An antibody Fv against a Paenibacillus MobA-like protein

The surface covered by the binder was made up of helices and neighbouring loops on a MobA-like NTP transferase domain-containing protein from Paenibacillus. It combined exposed leucine, methionine and phenylalanine side chains with both acidic and basic residues. All structures and outcomes described here were computed, so the verdicts reflect predicted interfaces and no affinity was measured.

Target sequence, possibly a single domain of the protein: MMTGLILAGGPSKRMNGKRKALLPFGGEILLQRQIRELRKSCAEIIVAAEDPKPYLRLVDTDVRIITDYYHGKGPLGGMHAGLSLARHDSVWVVGCGMPFISARAAVLLDQLRTCGAEAAIPLIEGREYPLHGVYGKSCARQALALMERGERHVSALMPALRWIKADETFLLEAGIDPLFTMNIVTDEQYEHALQFAEKLAMM

Starting antibody: VH: QVQLVQSGGGVVQPGRSLKLSCLASGYDVEDYSNNWVKQRPGRGLEWIGRIYAKDGDAHYNQDFKDRFTISRDKSKNTLYLQMNSLRPEDTAVYYCARTGFFSLADWGQGTLVTVSS VL: DIQMTQSPSTLSASVGDRVTITCKASENIFLRLSWYQQKPGKAPKLLIYGAFLLKTGVPSRFSGSGSGTDFTLTISSLQPDDFATYYCGQSRRGPYTFGQGTKVEVK

This is the structural model for those sequences.
């Protein structure tokens, strides 16, 4: 069993100040959709948010909402806080703009990680996807060290961690489309992702 | 409205170099992956490569990776294809195209490159 | 590399006909399939993305279906504007690859 960690982020400049976690997505908000998927493999769910107030009435009371006490520390601050407070050794970390996260992928990533790595990360066409990685709680130490050096992005952890890849061949053999790495950055991407998800649900 | 306007083509001798340009409007080139595609006269479509949205890394079809380089200039919102050591079989129309959802959503008008002695 | 095979290579049809073009991928591409229309001297134009989603502005007589390895483009009632060459393309894994094309021409 894992801890699920959602990095809720702040307002998006490219989406005109919208909070991605609050985007409507198929009769719910994106945050609620992500929590539903996390519950498939996580015994505990943590939402790391700079401002918890928008989320308090939108999630069940068993979801832990934590704050990043260090404003301006970015996603890495939320990562450190969530890893430090996680009750389970394996932590599945996702960004708030990812509508197609996969519990199946997370379970496979955790199996890879427990073979002797600090983290398991998707590697799709040579690109690392640290948001949808599975991390050991001990990665909090490296996250803190990077924050103290002024780093803000989760990608800064990759050179600092002993991690194992889940590449596209591994995922294909497991029947998993890398769709789960998709992150919404623009309104156009949101509209297309929503249309795609709605069509799939009707099939 | 997304638009891609291409320039930089022409007639060149074998062994020479040419740099194609693709001016984007209606979106920022760093927000989406962008691609180059080759089409020889009367032939199908061949993907050359793409430049990724976030970090600007490029990934190439192996047939082109040693001679062609994809780059961008964020300040000019422009994509480039640098073609080196040109051969007669590089004679083609070259398209830039923006990556959409599981697709190449928006295409430039094409630039003809002719490699002839 | 993922090979994309279209059938037929050439198709003769009349206005009003139902036209079907198939595309087969050499390995599972899930729903990462797109269809393009190209007229002589013009750039390709996206018709269908995600195997079944119509691009904005594309007439509803066009439809796409399939998943995995087998995909179909259908034109329910061919119009004069639809005489063109059609390509499928996959975006699951680089290098992105296209079918060889299907030319739809006047009968």
């Amino acid at each position: 069993m894992m801890t699920g960690l959602i990095l809720a982020g702040g307002p998006s400049k490219r989406m005109n100040g919208k909070r991605k976690a609050l985007l409507p997505f198929g009769g719910e908000i994106l945050l609620q959709r992500q929590i539903r998927e996390l519950r498939k493999s996580c015994a505990e769910i943590i939402v790391a948010a700079e401002d918890p107030k928008p989320y308090l009435r939108l999630v069940d009371t068993d979801v832990r909402i934590i704050t990043d006490y260090y404003h301006g520390k970015g996603p890495l601050g939320g990562m450190h806080a969530g890893l430090s407070l996680a009750r389970h050794d394996s932590v599945w970390v996702v960004g708030c703009g990812m509508p197609f996260i996969s519990a199946r992928a997370a379970v496979l990533l955790d199996q890879l990680r427990t073979c002797g790595a600090e983290a398991a990360i998707p590697l799709i066409e040579g690109r690392e996807y640290p948001l949808h990685g599975v991390y050991g709680k001990s990665c909090a130490r490296q996250a803190l060290a990077l924050m103290e050096r002024g780093e803000r992005h989760v990608s800064a952890l990759m050179p600092a961690l002993r991690w194992i890849k889940a590449d596209e061949t591994f995922l294909l053999e497991a029947g998993i489309d890398p769709l789960f790495t998709m992150n919404i950055v623009t309104d156009e991407q949101y509209e297309h992702a929503l249309q795609f998800a709605e069509k799939l649900a009707m099939m | 409205q997304v638009q891609l306007v291409q320039s930089g083509g022409g007639v060149v001798q074998p062994g020479r170099s040419l740099k194609l340009s693709c001016l984007a409007s209606g979106y920022d080139v760093e927000d989406y992956s962008n691609n180059w595609v080759k089409q020889r006269p009367g032939r199908g479509l061949e993907w050359i490569g793409r430049i990724y949205a976030k970090d600007g890394d490029a990934h190439y079809n192996q047939d082109f990776k040693d001679r062609f380089t994809i780059s961008r200039d964020k300040s000019k919102n422009t994509l480039y294809l640098q073609m080196n050591s040109l051969r007669p079989e590089d004679t083609a129309v070259y398209y830039c195209a923006r990556t959409g959802f599981f697709s190449l959503a928006d295409w430039g008008q094409g630039t003809l490159v002719t490699v002839s002695s | 590399d993922i090979q994309m095979t279209q059938s037929p290579s050439t198709l003769s049809a009349s206005v009003g006909d139902r036209v079907t073009i198939t595309c087969k991928a050499s390995e599972n591409i899930f729903l990462r399939l797109s269809w393009y229309q190209q007229k002589p001297g013009k750039a390709p134009k996206l018709l269908i993305y995600g195997a079944f989603l119509l691009k904005t502005g594309v007439p509803s007589r066009f439809s796409g279906s399939g998943s995995g390895t087998d995909f179909t483009l259908t034109i329910s009632s061919l119009q004069p504007d639809d005489f063109a060459t059609y390509y499928c393309g996959q975006s699951r894994r680089g290098p992105y690859t296209f079918g060889q094309g299907t030319k739809v021409e006047v009968k």

Residues are numbered sequentially along each chain, with no antibody numbering scheme. Binder residues carry the prefix VH or VL, and all others belong to the target. Each variant was built from, and compared with, the best design so far, called the parent.

The swap VL Phe30→Lys was predicted to diminish binding sharply. In the starting design, this CDR-L1 ring lay against Leu172, Gly175, Ile176 and Asp177, where a target helix gives way to a loop. With lysine, the complex could no longer be placed reliably. Although Asp177 offered an opposite charge, a thin, flexible side chain probably could not replace the broad face of the ring.

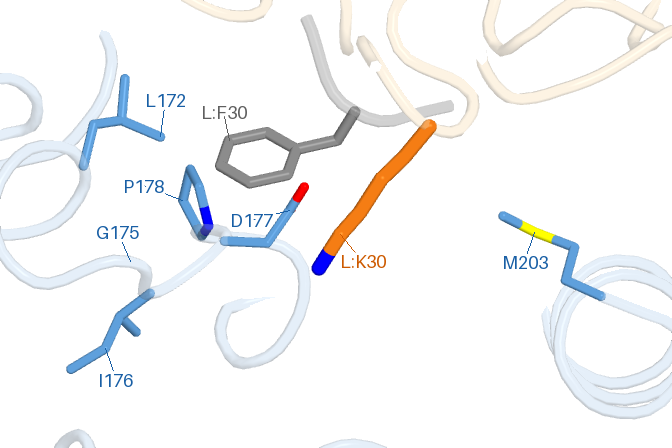
VL Phe30→Lys near Leu172, Ile176 and Asp177, with the old side chain in gray, the new one in orange and target residues in blue. The close-ups each come from a single predicted structure, whose polar contacts are dashed; a bond that most other predictions lack is treated as absent in the text.

VH Tyr52→Ser scored far below the parent. The CDR-H2 tyrosine had donated a hydrogen bond to Glu125 and rested against Arg127, whereas the variant gave no dependable binding arrangement. Serine keeps a hydroxyl but has neither the reach nor the bulk of tyrosine, which suggested that the size of the side chain mattered here.

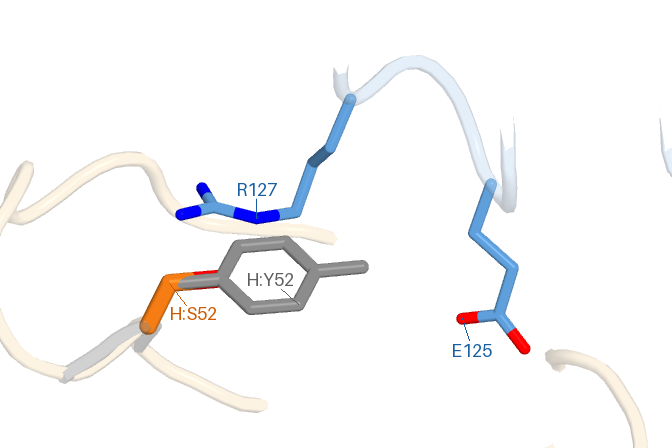
VH Tyr52→Ser beside Glu125 and Arg127, with the variant laid onto the parent's pose.

With VL Arg92→Phe, the modelled interaction got stronger, and the variant became the parent. The CDR-L3 arginine had touched Leu172 without forming a salt bridge. The phenylalanine settled against Pro178, which VL Phe30 now reached as well. Aromatic rings stack well on proline, and this nonpolar spot plausibly suited a ring better than a charge. The gain came despite the loss of the hydrogen bond from VH Tyr52 to Glu125, so that bond appeared dispensable.

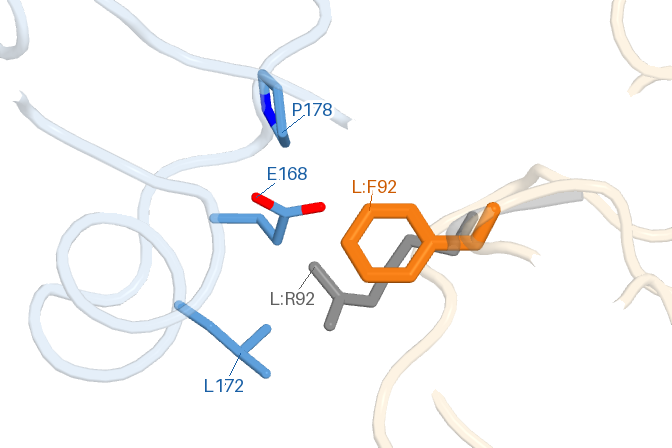
VL Arg92→Phe with Glu168, Leu172 and Pro178.

VH Phe102→Ala was predicted to bind much worse. In the parent, this CDR-H3 ring nestled among Leu179, Met182 and Phe196, and without it no trustworthy model of the complex emerged. A methyl group would leave most of that hydrophobic space unfilled, the likely cause of the loss.

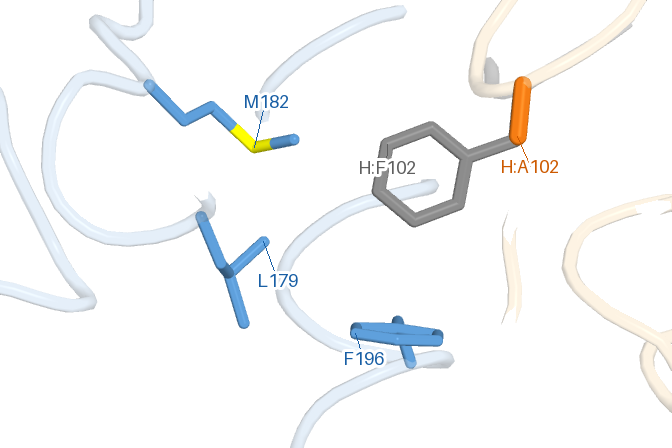
VH Phe102→Ala near Leu179, Met182 and Phe196, with the variant superimposed on the parent's pose.

VL Tyr96→Lys scored below the parent. The CDR-L3 tyrosine had only grazed Glu125, and the lysine found no lasting partner despite that nearby acid. VL Phe92 gained contact with Glu168 and VL Arg93 a hydrogen bond to Thr169, but VH Phe101 lost Ala193 and VH Phe102 lost Met182. The lysine thus seemed to bring an unpaired charge while loosening the hydrophobic fit of CDR-H3.

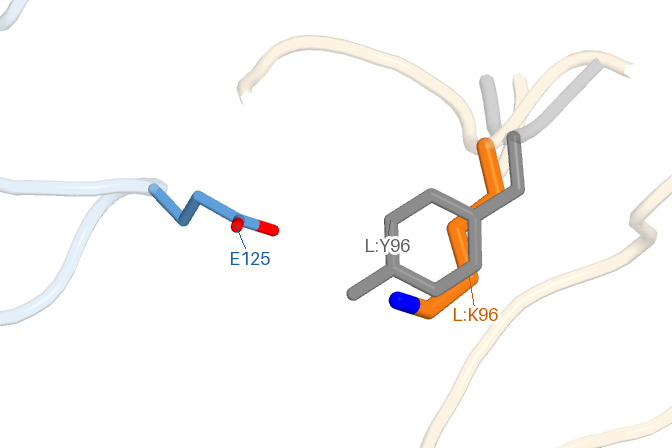
VL Tyr96→Lys and Glu125.

The modelled interaction became much weaker with VL Asn28→Asp. The CDR-L1 asparagine had leaned on Leu172, but the aspartate made no consistent contact and the binder shifted on the target. VH Asp31 lost its salt bridge to Arg14 and VH Tyr32 left Thr186. New polar links, from VH Asp31 to Arg127, VH Ser33 to Glu125 and VH Arg50 to Glu168, did not compensate. Because the two side chains are nearly identical in shape, the negative charge was the likely problem beside a leucine on an already acidic stretch.

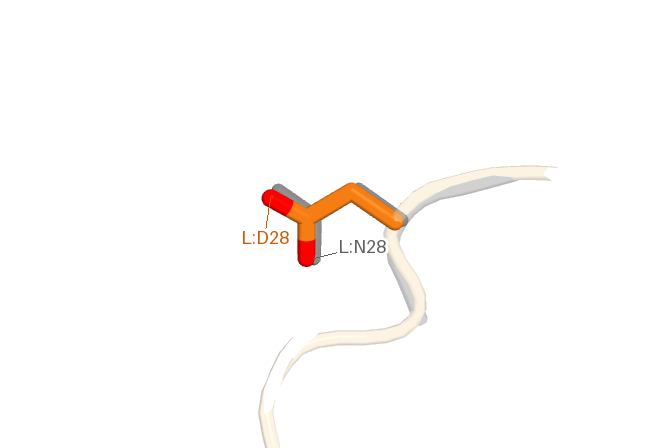
VL Asn28→Asp, with the parent laid onto the new pose and no target residue close enough to be drawn.

VL Phe30→Arg was predicted to bind far worse than the parent, in which the ring covered Leu172, Ile176, Asp177 and Pro178. As with lysine, the binder's position became uncertain. Arginine has a flat end group and can pair with aspartate, yet it apparently could not stand in for an aromatic ring on this largely nonpolar patch.

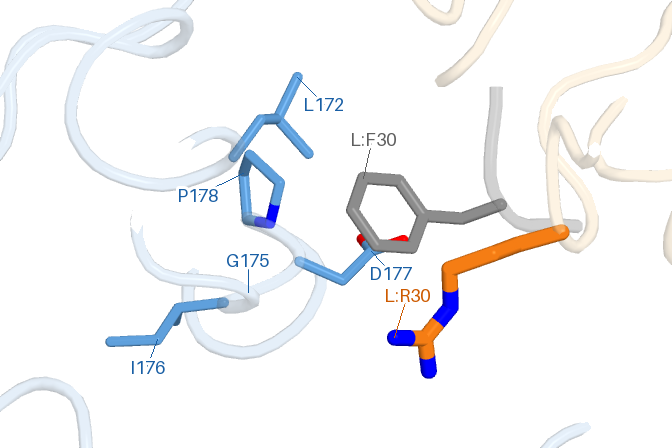
VL Phe30→Arg among Leu172, Ile176, Asp177 and Pro178.

VH Asp55→Thr was predicted to diminish binding. The CDR-H2 aspartate had formed a salt bridge with Arg127, while the neutral threonine had no regular contact with the target. Losing that charge pair was the simplest explanation.

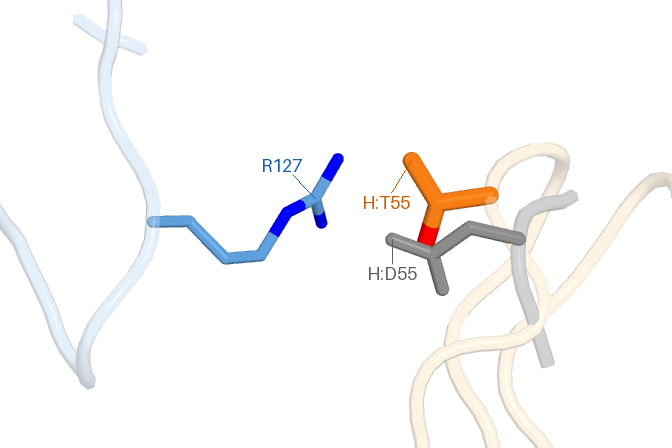
VH Asp55→Thr opposite Arg127.

VH Ser33→Glu scored above the parent and replaced it. Neither the serine nor the glutamate at this CDR-H1 position engaged the target consistently, and the only new contact was between VL Arg93 and Glu125. The contacts therefore did not explain the gain, which may have been indirect.

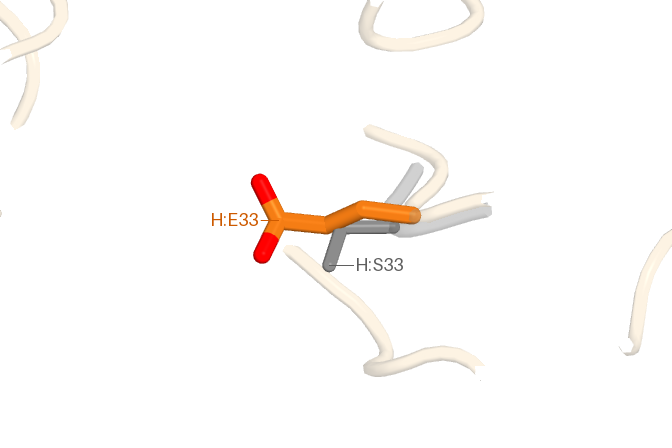
VH Ser33→Glu, with no target residue near enough to be shown.

With VH Asp55→Asn, the modelled interaction got weaker. The salt bridge to Arg127 disappeared again, and nothing took its place. Asparagine preserves the shape of aspartate, so this result, together with that for threonine, pointed to the negative charge as the useful feature.

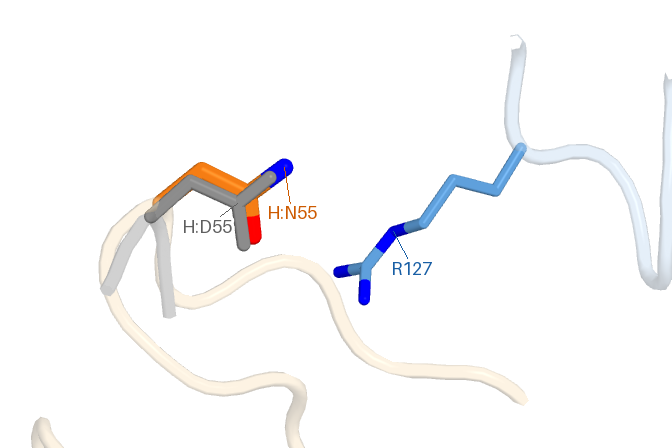
VH Asp55→Asn opposite Arg127.

VH Phe102→Arg scored far below the parent. The ring's contacts with Leu179, Met182 and Phe196 gave way to a complex with no reliable arrangement. Arginine restored the bulk that alanine lacked, but burying its charge among nonpolar side chains would be expected to be costly.

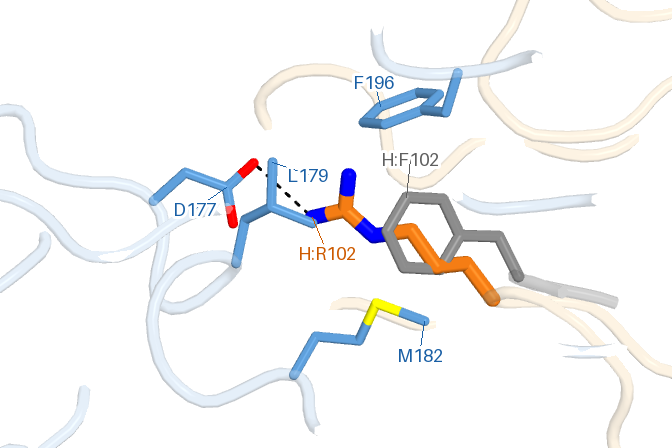
VH Phe102→Arg with Asp177, Leu179, Met182 and Phe196.

VH Phe102→Lys was also predicted to diminish binding greatly. The lysine held none of the ring's hydrophobic partners. VH His59 gained a hydrogen bond to the backbone of Glu125 and VL Arg32 moved against Leu179, while VL Phe92 lost a contact with Leu172 and VL Arg93 lost Glu125. Taken together, the swaps at this position suggested a need for a side chain both large and nonpolar.

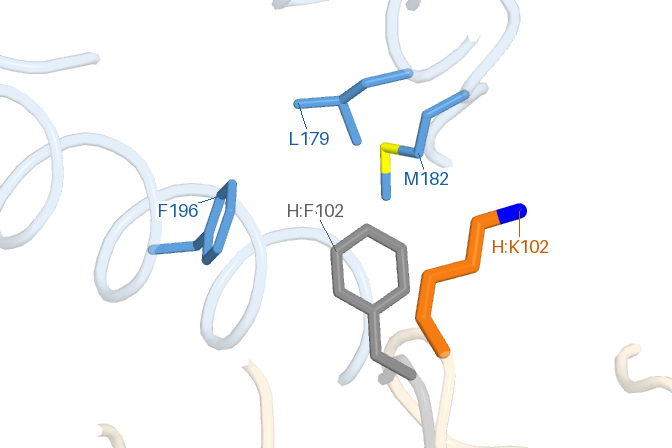
VH Phe102→Lys with Leu179, Met182 and Phe196.

The combination VH Tyr32→Asp + VL Tyr96→Arg was predicted to boost binding, and both swaps were carried forward. In CDR-H1, the tyrosine had hydrogen-bonded to Thr186 and Glu188 and lain against Thr186 and Gln189. The aspartate kept none of this, and VH Asp31 also lost its salt bridge to Arg14. In CDR-L3, however, the arginine formed a salt bridge with Glu125, which the tyrosine had not steadily engaged. The framework residue VL Tyr49 also came against His192 and hydrogen-bonded to it, and VL Leu53 reached Gln195. Arginine's longer, forked side chain may have allowed a pairing that lysine had missed, but neither swap was tested alone, so neither could be given the credit.

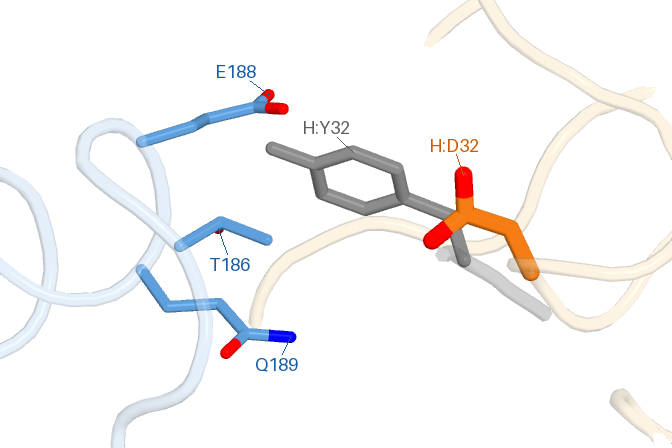
VH Tyr32→Asp near Thr186, Glu188 and Gln189.

VL Gly94→Thr was predicted to bind worse. The backbone of this CDR-L3 glycine had hydrogen-bonded to Glu125, whereas the threonine only brushed that residue, and the adjacent VL Arg93 lost Glu168. A branched side chain probably crowded the loop or restricted a backbone shape that glycine allowed.

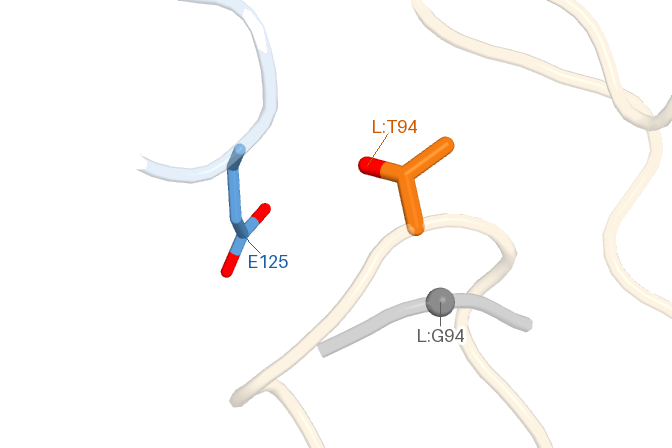
VL Gly94→Thr beside Glu125.

VL Phe30→Ile scored far below the parent. Isoleucine still touched Leu172 and Asp177 but no longer reached Ile176 or Pro178. VH Tyr52 gained a hydrogen bond to the backbone of Glu125, but VH Phe101 lost Ala193, VH Phe102 lost Met182, and the salt bridge from VL Arg96 to Glu125 broke. Hydrophobicity alone thus seemed insufficient, and the breadth of the ring may have helped to seat the whole binder.

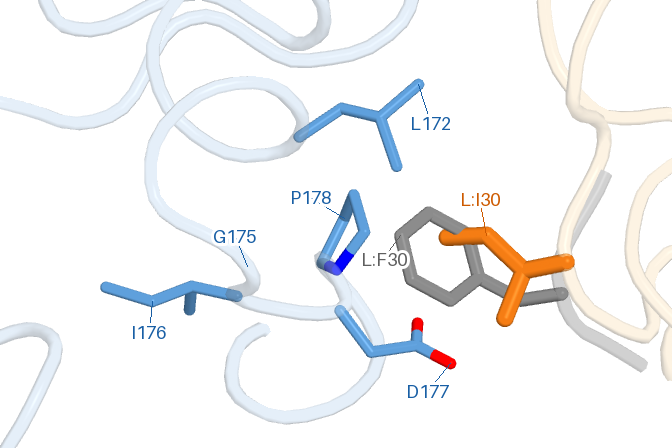
VL Phe30→Ile among Leu172, Ile176, Asp177 and Pro178.

The best design overall carried VH Tyr32→Asp + VH Ser33→Glu + VL Arg92→Phe + VL Tyr96→Arg. It was predicted to bind far better than the starting antibody, and its interface was modelled with confidence.

Final antibody: VH: QVQLVQSGGGVVQPGRSLKLSCLASGYDVEDDENNWVKQRPGRGLEWIGRIYAKDGDAHYNQDFKDRFTISRDKSKNTLYLQMNSLRPEDTAVYYCARTGFFSLADWGQGTLVTVSS VL: DIQMTQSPSTLSASVGDRVTITCKASENIFLRLSWYQQKPGKAPKLLIYGAFLLKTGVPSRFSGSGSGTDFTLTISSLQPDDFATYYCGQSFRGPRTFGQGTKVEVK

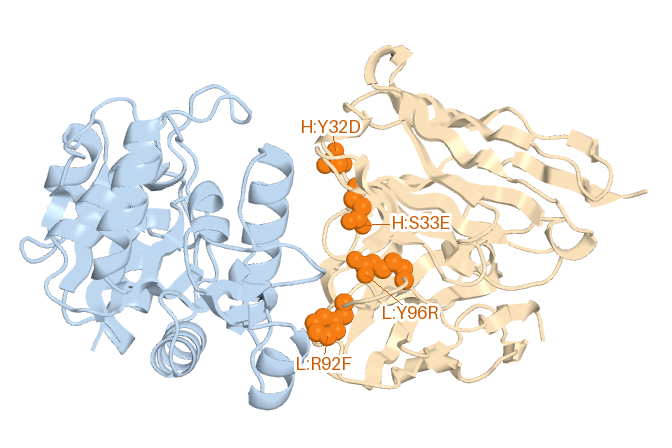
The whole final complex, with the target in pale blue, the binder in pale orange and side chains that differ from the start as orange spheres.

For this target, the predictions favored aromatic rings on the nonpolar surface: VH Phe102 among Leu179, Met182 and Phe196, VL Phe30 across Leu172, Ile176, Asp177 and Pro178, and VL Phe92 on Pro178. VH Phe101 and VL Phe52 also covered the region around Phe196, although neither was varied. Around these rings, the predictions favored an acid at VH 55 facing Arg127, glycine at VL 94 for the backbone bond to Glu125, and retention of VH Tyr52 and VL Asn28. The best design also had arginine at VL 96 paired with Glu125, tested only alongside VH Asp32, and glutamate at VH 33, whose benefit was unexplained. The modelled losses argued against smaller or positively charged replacements for VL Phe30 and VH Phe102, serine at VH 52, a neutral residue at VH 55, an acid at VL 28, threonine at VL 94 and lysine at VL 96.